A minibinder against a Streptomyces protein of the peptidase inhibitor family I36

The starting design is a 64-residue minibinder that lays a four-stranded sheet against its target, a Streptomyces protein of the peptidase inhibitor family I36.

Target, possibly one domain of the protein: MTSAKASGELSPTAAGDCVYGWVCLWENGDFTGRRLQWSAKGTKQLGDWDFRDKASAGCVNRNLGGALVHDARTGLPDPYMALANGYCYKFIDTSYPTGGSFNDKADYLEM

Starting binder: QIKILDVLIQPAESFKGESQINFVIRFEKDGEEYLLIFVFEKDKNGNLKYEKYDLYNLEGPSLQ

Folding the sequences together gives this model.
Amino acid sequence: MTSAKASGELSPTAAGDCVYGWVCLWENGDFTGRRLQWSAKGTKQLGDWDFRDKASAGCVNRNLGGALVHDARTGLPDPYMALANGYCYKFIDTSYPTGGSFNDKADYLEM
Amino acid sequence: QIKILDVLIQPAESFKGESQINFVIRFEKDGEEYLLIFVFEKDKNGNLKYEKYDLYNLEGPSLQ
Repeated sequence: MTSAKASGELSPTAAGDCVYGWVCLWENGDFTGRRLQWSAKGTKQLGDWDFRDKASAGCVNRNLGGALVHDARTGLPDPYMALANGYCYKFIDTSYPTGGSFNDKADYLEM
Repeated sequence: QIKILDVLIQPAESFKGESQINFVIRFEKDGEEYLLIFVFEKDKNGNLKYEKYDLYNLEGPSLQ
């Protein structure tokens, strides 16, 4: 079995589609729409996949370790969320430091 | 010596959609940054029940 599915093709996208071994981000807060996923450690620049300002949900399903998702800001500290291994997050549910939420803010991910 | 860098409270959910709240402590020890995450599950009455903690080093190579 593949550990991932192409988003929007074979079945409704859900948090369960983030199978073991992967960190997943979704375009929509209900775990639907375009899904990106990674298994290797390192920094993932979401702009490389045309996904800046689009991430609305994320799950971590690794053997070990979590992930950080960051908003890059020029001349200011980069706000972030910490995604714990084994859990999912709707980014609209987490407050952004200057108001609003982390929905549609993420610019890069570290894992 | 431990230096606290950040403390966050983040709503979360299990892969089955069960409500969780994470208390996240980001700290530095011996030049390494760590992420300590306490996970609480909400019961049907809204009470928090401690589930587990996780500890990571996310600024360097992946832990183990």

The structures and effects described here come from a computed model and have not been verified by experiment.

The binder's first strand runs along the target from Y80 to K90, with the binder's E13 pairing backbone to backbone with the target's C88. In the loop that follows, F15 nestles among the target's A15, C59 to N61 and G86 to C88. The other strands cover the target's A82, A84, Y87 and Y89, and the C-terminal tail lies near its L64 and L68. This design is the first baseline, and each round mutates the best binder so far.

The first round tests L58E, and the predicted effect is neutral. L58, in the binder's tail, rests against the target's L68. Glutamate would put a charge beside that nonpolar side chain, but the variant's pose is too uncertain to show what it does. The leucine contact seems to matter little, and the baseline stays.

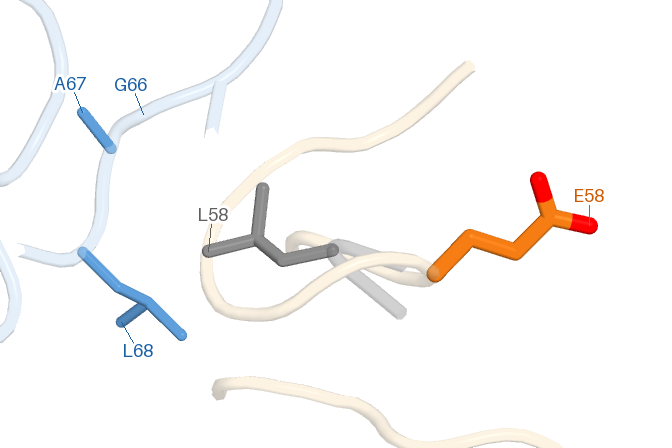
L58E, laid onto the earlier design's pose, near the target's G66, A67 and L68, with the old side chain in gray, the new one in orange and target residues in blue. Only one of the repeated predictions is pictured each time, with dashes for its possible hydrogen bonds; the text counts only contacts that most of the models share.

Q10F/Y56K is predicted to destabilize the complex. Q10, on the first strand, touches the target's M81 and A82 and hydrogen-bonds to the A82 backbone. Y56, on the fourth, lies over the target's G65 and G66 and bonds to its N85 backbone. Phenylalanine lacks glutamine's polar group, and lysine lacks a flat ring to cover glycines. Either could be responsible, and the model cannot place this variant reliably.

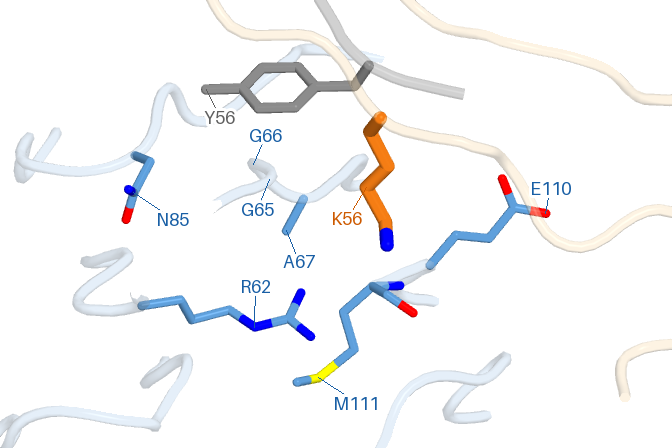
Y56K with the target's G65, G66, N85 and nearby residues.

For L8Q, the predicted effect is negative. L8, on the first strand, leans on the target's Y80. Glutamine offers an aromatic ring less nonpolar surface, a plausible cost, though no trustworthy pose is available to confirm it.

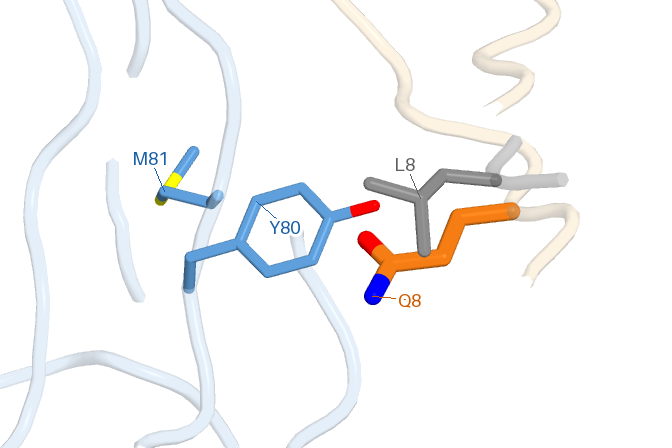
L8Q beside the target's Y80 and M81.

D54K/G60L is predicted to stabilize the complex greatly. D54, on the fourth strand, only grazes the target's N85, whereas the longer lysine hydrogen-bonds to the N85 backbone and lies against A84 and Y87. Position 60, in the tail, makes no lasting contact as glycine or leucine, yet the tail settles differently. The binder's S62 gains a backbone hydrogen bond to the target's R62, and its L63 meets the target's G66 and A67, while L35, K52 and L58 each give up a contact. Lysine's reach may help, as may replacing a flexible glycine, but the two cannot be separated. Both enter the baseline.

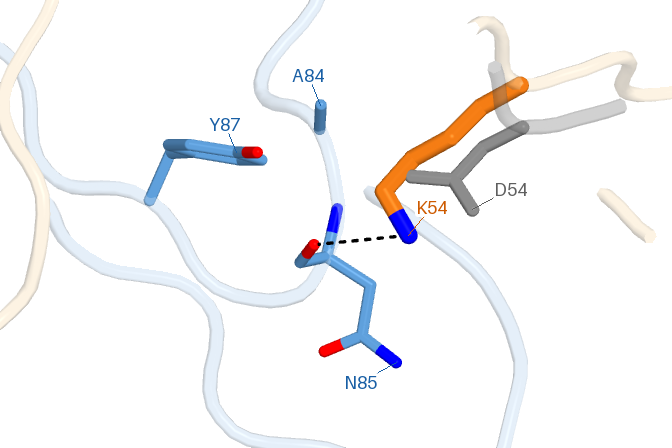
D54K with the target's A84, N85 and Y87.

The next round, V39F/K54M, is predicted to leave stability about where it was. On the third strand, V39 touches the target's Y87, and the larger phenylalanine extends to A84 as well. Methionine at 54 cannot form lysine's hydrogen bond and loses steady contact with the target, and contacts along the first strand shift too. The ring may make up for the lysine, or neither change may matter much. The pair is not kept.

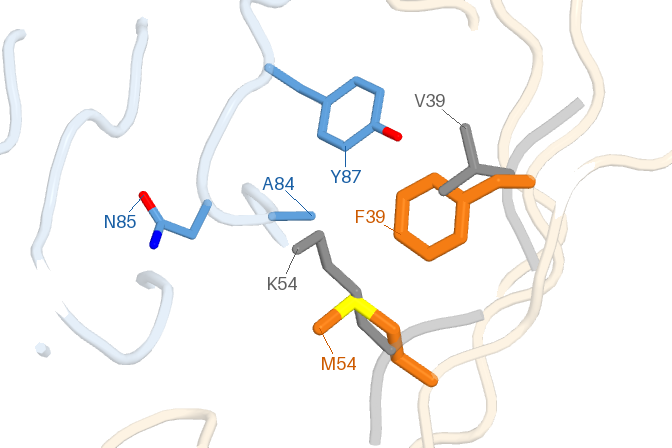
V39F/K54M with the target's A84, N85 and Y87.

L8K has a positive predicted effect. Like leucine, lysine lies against the target's Y80, but it adds a hydrogen bond to that residue's backbone. The binder's V24 and K54 lose contact with the target's A82 and Y87, respectively. Since glutamine, also a hydrogen-bond donor, fared worse than leucine in the starting design, polarity alone is unlikely to be the reason. The site appears to suit a long hydrocarbon stem with a charged tip. K8 joins the baseline.

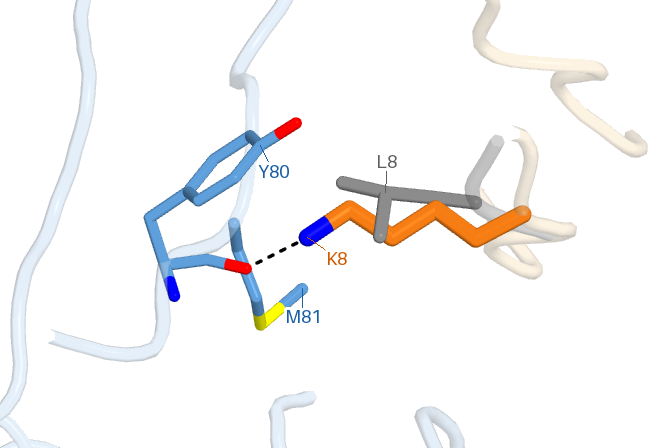
L8K beside the target's Y80 and M81.

With R26K/K52E, no appreciable change is predicted. R26, on the second strand, and K52, on the fourth, only brush the target's Y80 and Y87, respectively. K26 sits more closely against Y80, E52 touches and hydrogen-bonds to Y87, and the binder's S62 adds a bond to the target's R62. These gains leave the baseline in place, perhaps because polar groups at a surface trade away similar bonds with water.

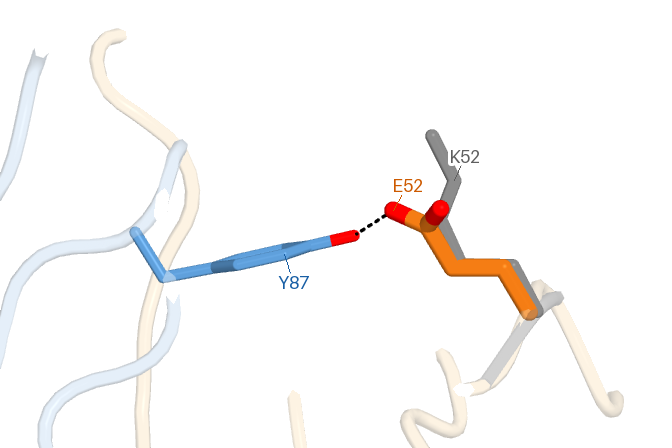
K52E beside the target's Y87.

E13F/Q64L is predicted to destabilize the complex. E13, at the end of the first strand, touches the target's F31 and C88 and forms a salt bridge with its K90. Phenylalanine keeps the backbone pairing with C88 and rests against K90, but gives up the charge pair and the F31 contact. At the binder's tip, Q64 touches the target's L64, while its replacement moves to A67, L68 and E110 and takes over the backbone bond that the binder's L63 made with the target's G66. The S62 bond also disappears. The lost salt bridge and the rearranged tail are both plausible causes.

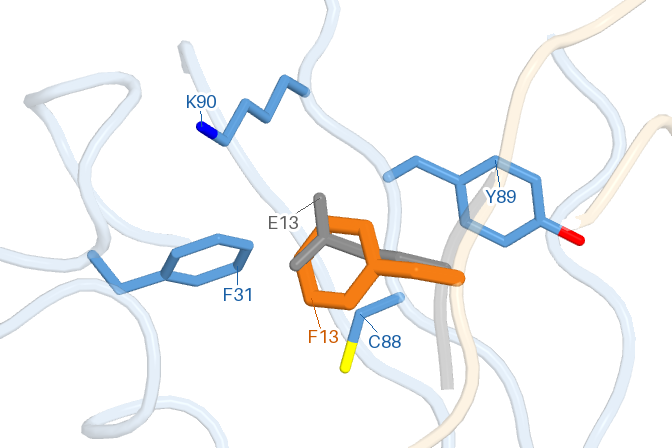
E13F with the target's F31, C88, Y89 and K90.

Tested alone, R26K has a neutral predicted effect. Lysine again comes closer to the target's Y80 than arginine does, while keeping the positive charge. That extra contact seems to be worth little, and R26 stays.

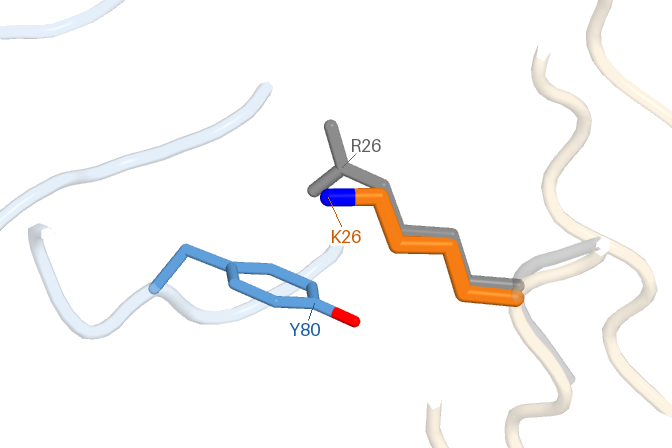
R26K beside the target's Y80.

The predicted effect of S62L is negative. The tail's S62 makes a backbone hydrogen bond with the target's R62, whereas leucine lies against the target's L68 and M111. The pairing looks chemically apt, but the neighboring L63 loses its backbone bond to the target's G66 and its contacts with G66 and A67. The larger side chain probably finds its partners at the expense of the tail's fit.

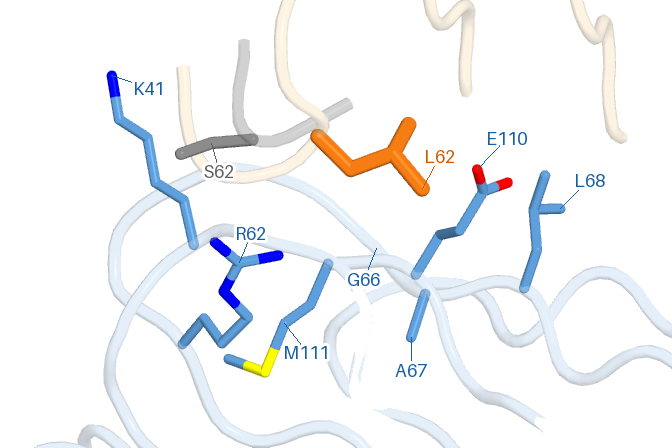
S62L among the target's R62, G66, A67, L68 and M111.

A12G is predicted neither to stabilize nor to destabilize the complex. The methyl group of A12, on the first strand, touches the target's Y89. Glycine barely reaches C88 and Y89, and the salt bridge from the binder's E13 to the target's K90 is lost. Neither interaction appears essential, which cautions against blaming that bridge alone for the result of E13F/Q64L. A12 remains.

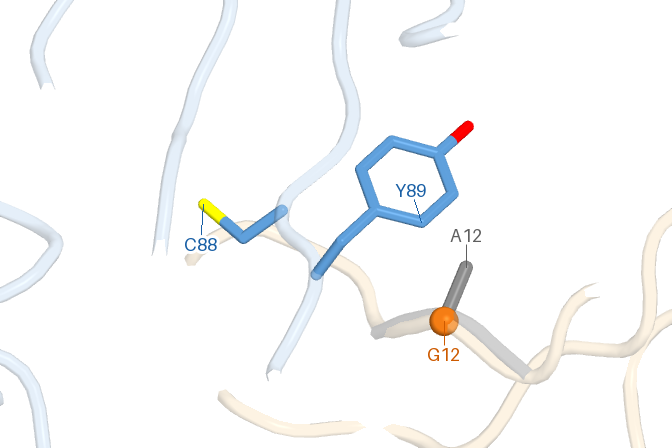
A12G beside the target's C88 and Y89.

Combining E13F with S62L gives a negative predicted effect. F13 again keeps the backbone pairing with the target's C88 and lies against K90 without a salt bridge. This time L62 finds no steady partner, and L63 once more leaves the target's G66 and A67. Because S62L is unfavorable by itself, the round says little about phenylalanine at 13.

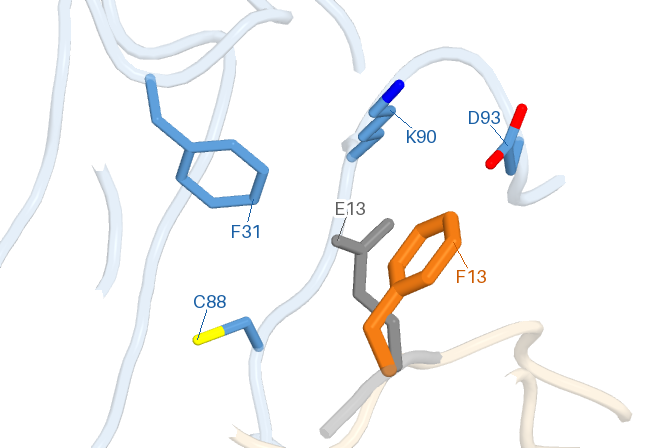
E13F with the target's F31, C88, K90 and D93.

For Q20Y/Q64N, the model predicts essentially no change. Tyrosine at 20, on the second strand, meets the target's Y87 as glutamine did, and the shorter amide at the binder's tip still touches the target's L64. The binder's F15 loses contact with the target's V60 and Y87, and its L63 with E110, at no evident net cost. Both mutated sites seem tolerant, and the baseline is unchanged.

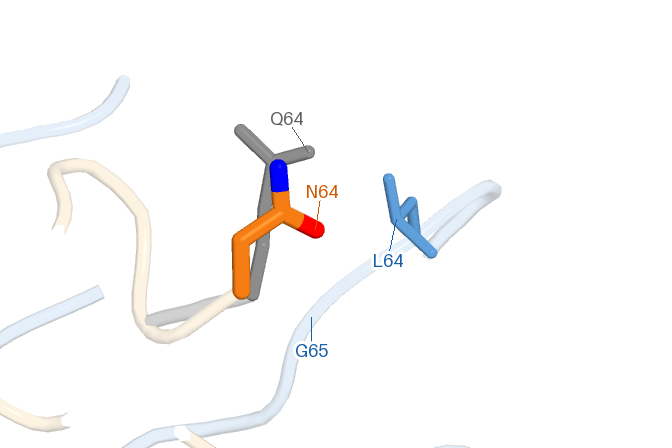
Q64N beside the target's L64 and G65.

F15Y is predicted to destabilize the complex severely. Phenylalanine fills the pocket bounded by the target's A15, C59 to N61 and G86 to C88. Tyrosine hydrogen-bonds to the backbone of V60 and N61 and touches G16, but loses its close fit with A15, C59, V60 and Y87. The added hydroxyl probably shifts the ring within a snug pocket and is costly to strip of water, and the new bonds do not repay this.

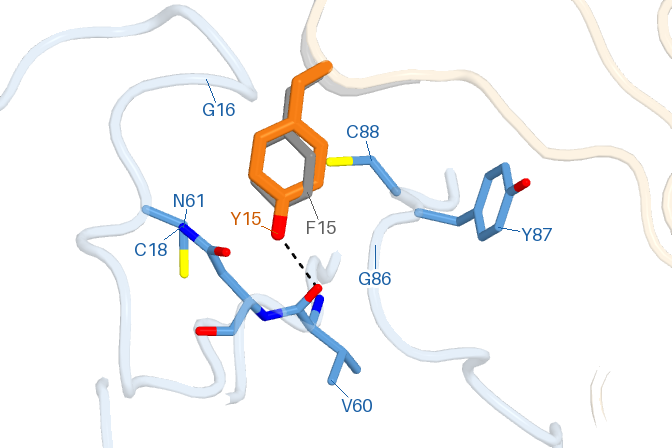
F15Y among the target's G16, C18, V60, N61, G86, Y87 and C88.

K8L/L63I has a strongly negative predicted effect. Restoring leucine at 8 keeps contact with the target's Y80 but removes the hydrogen bond, undoing an earlier gain. In the tail, L63 bonds to the target's G66 backbone and fits against G66, A67, E110 and M111, whereas isoleucine merely skims G65. The binder's S62 and Q64 lose their contacts too, and small gains on the first two strands do not compensate. Isoleucine branches next to the backbone and may not suit this stretch, although its share of the loss is not isolated.

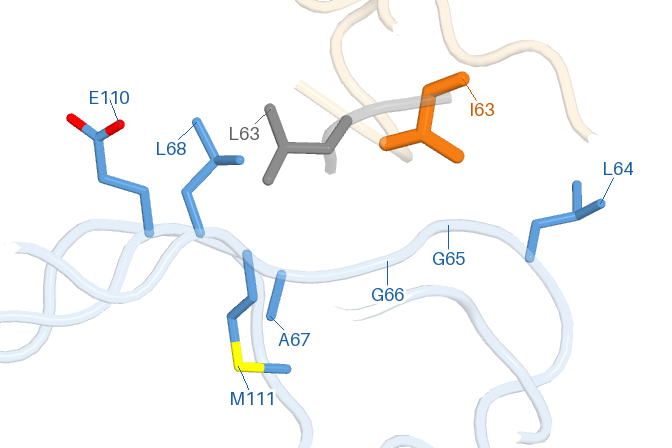
L63I with the target's G65, G66, A67, E110 and M111.

R26I/S62E is predicted to destabilize the complex greatly. Isoleucine at 26 only grazes the target's Y80, as arginine did, but the binder's D6 loses its hydrogen bond to that residue. Glutamate at 62 forms no lasting contact, although the target's positively charged R62 is nearby, and the binder's L63 comes away from the target's G66. The resemblance to S62L suggests that larger residues at 62 unseat the tail, though R26I may contribute.

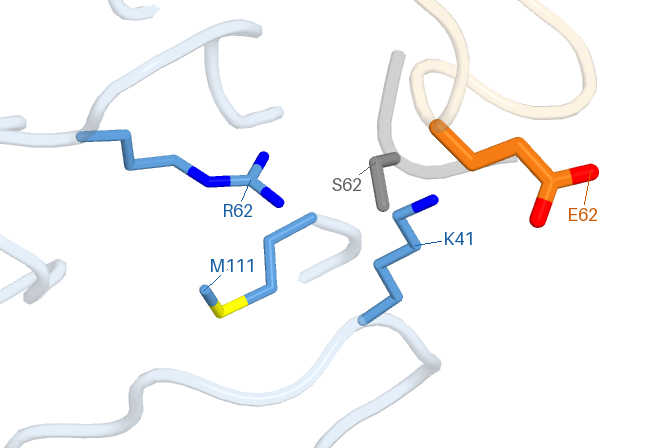
S62E near the target's K41, R62 and M111.

The best design overall carries L8K/D54K/G60L. It is predicted to form a far more stable complex than the starting design, and its interface is modelled with confidence.

Final binder: QIKILDVKIQPAESFKGESQINFVIRFEKDGEEYLLIFVFEKDKNGNLKYEKYKLYNLELPSLQ

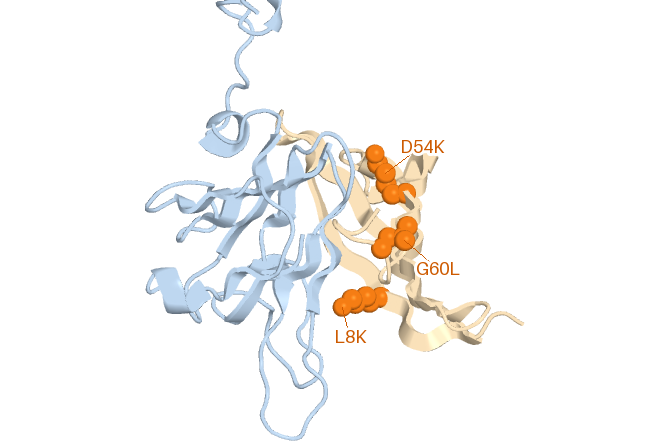
The whole final complex, with the target in pale blue, the binder in pale orange and the side chains that differ from the start as orange spheres.

For this target, the predictions favor a binder with phenylalanine at 15, filling the pocket between the target's C59 to N61 and G86 to C88, and a first strand that pairs with C88 through position 13. Position 8 is best served by lysine, which both lies against the target's Y80 and bonds to its backbone. K54, reaching the target's N85 backbone, is favored together with L60. Q10 and Y56, which also bond to the target's backbone, are worth retaining, though they were only changed as a pair. In the tail, the predictions favor a small serine at 62 and leucine at 63, seated against the target's G66 and A67.

They disfavor a hydroxyl on the ring at 15, glutamine at 8 and larger residues at 62, and they cast doubt on isoleucine at 63. Positions 12, 20, 26, 52 and 58 appear more forgiving of the changes tried. Added contacts alone are a poor guide, particularly when they displace the F15 ring or pull the tail from its seat.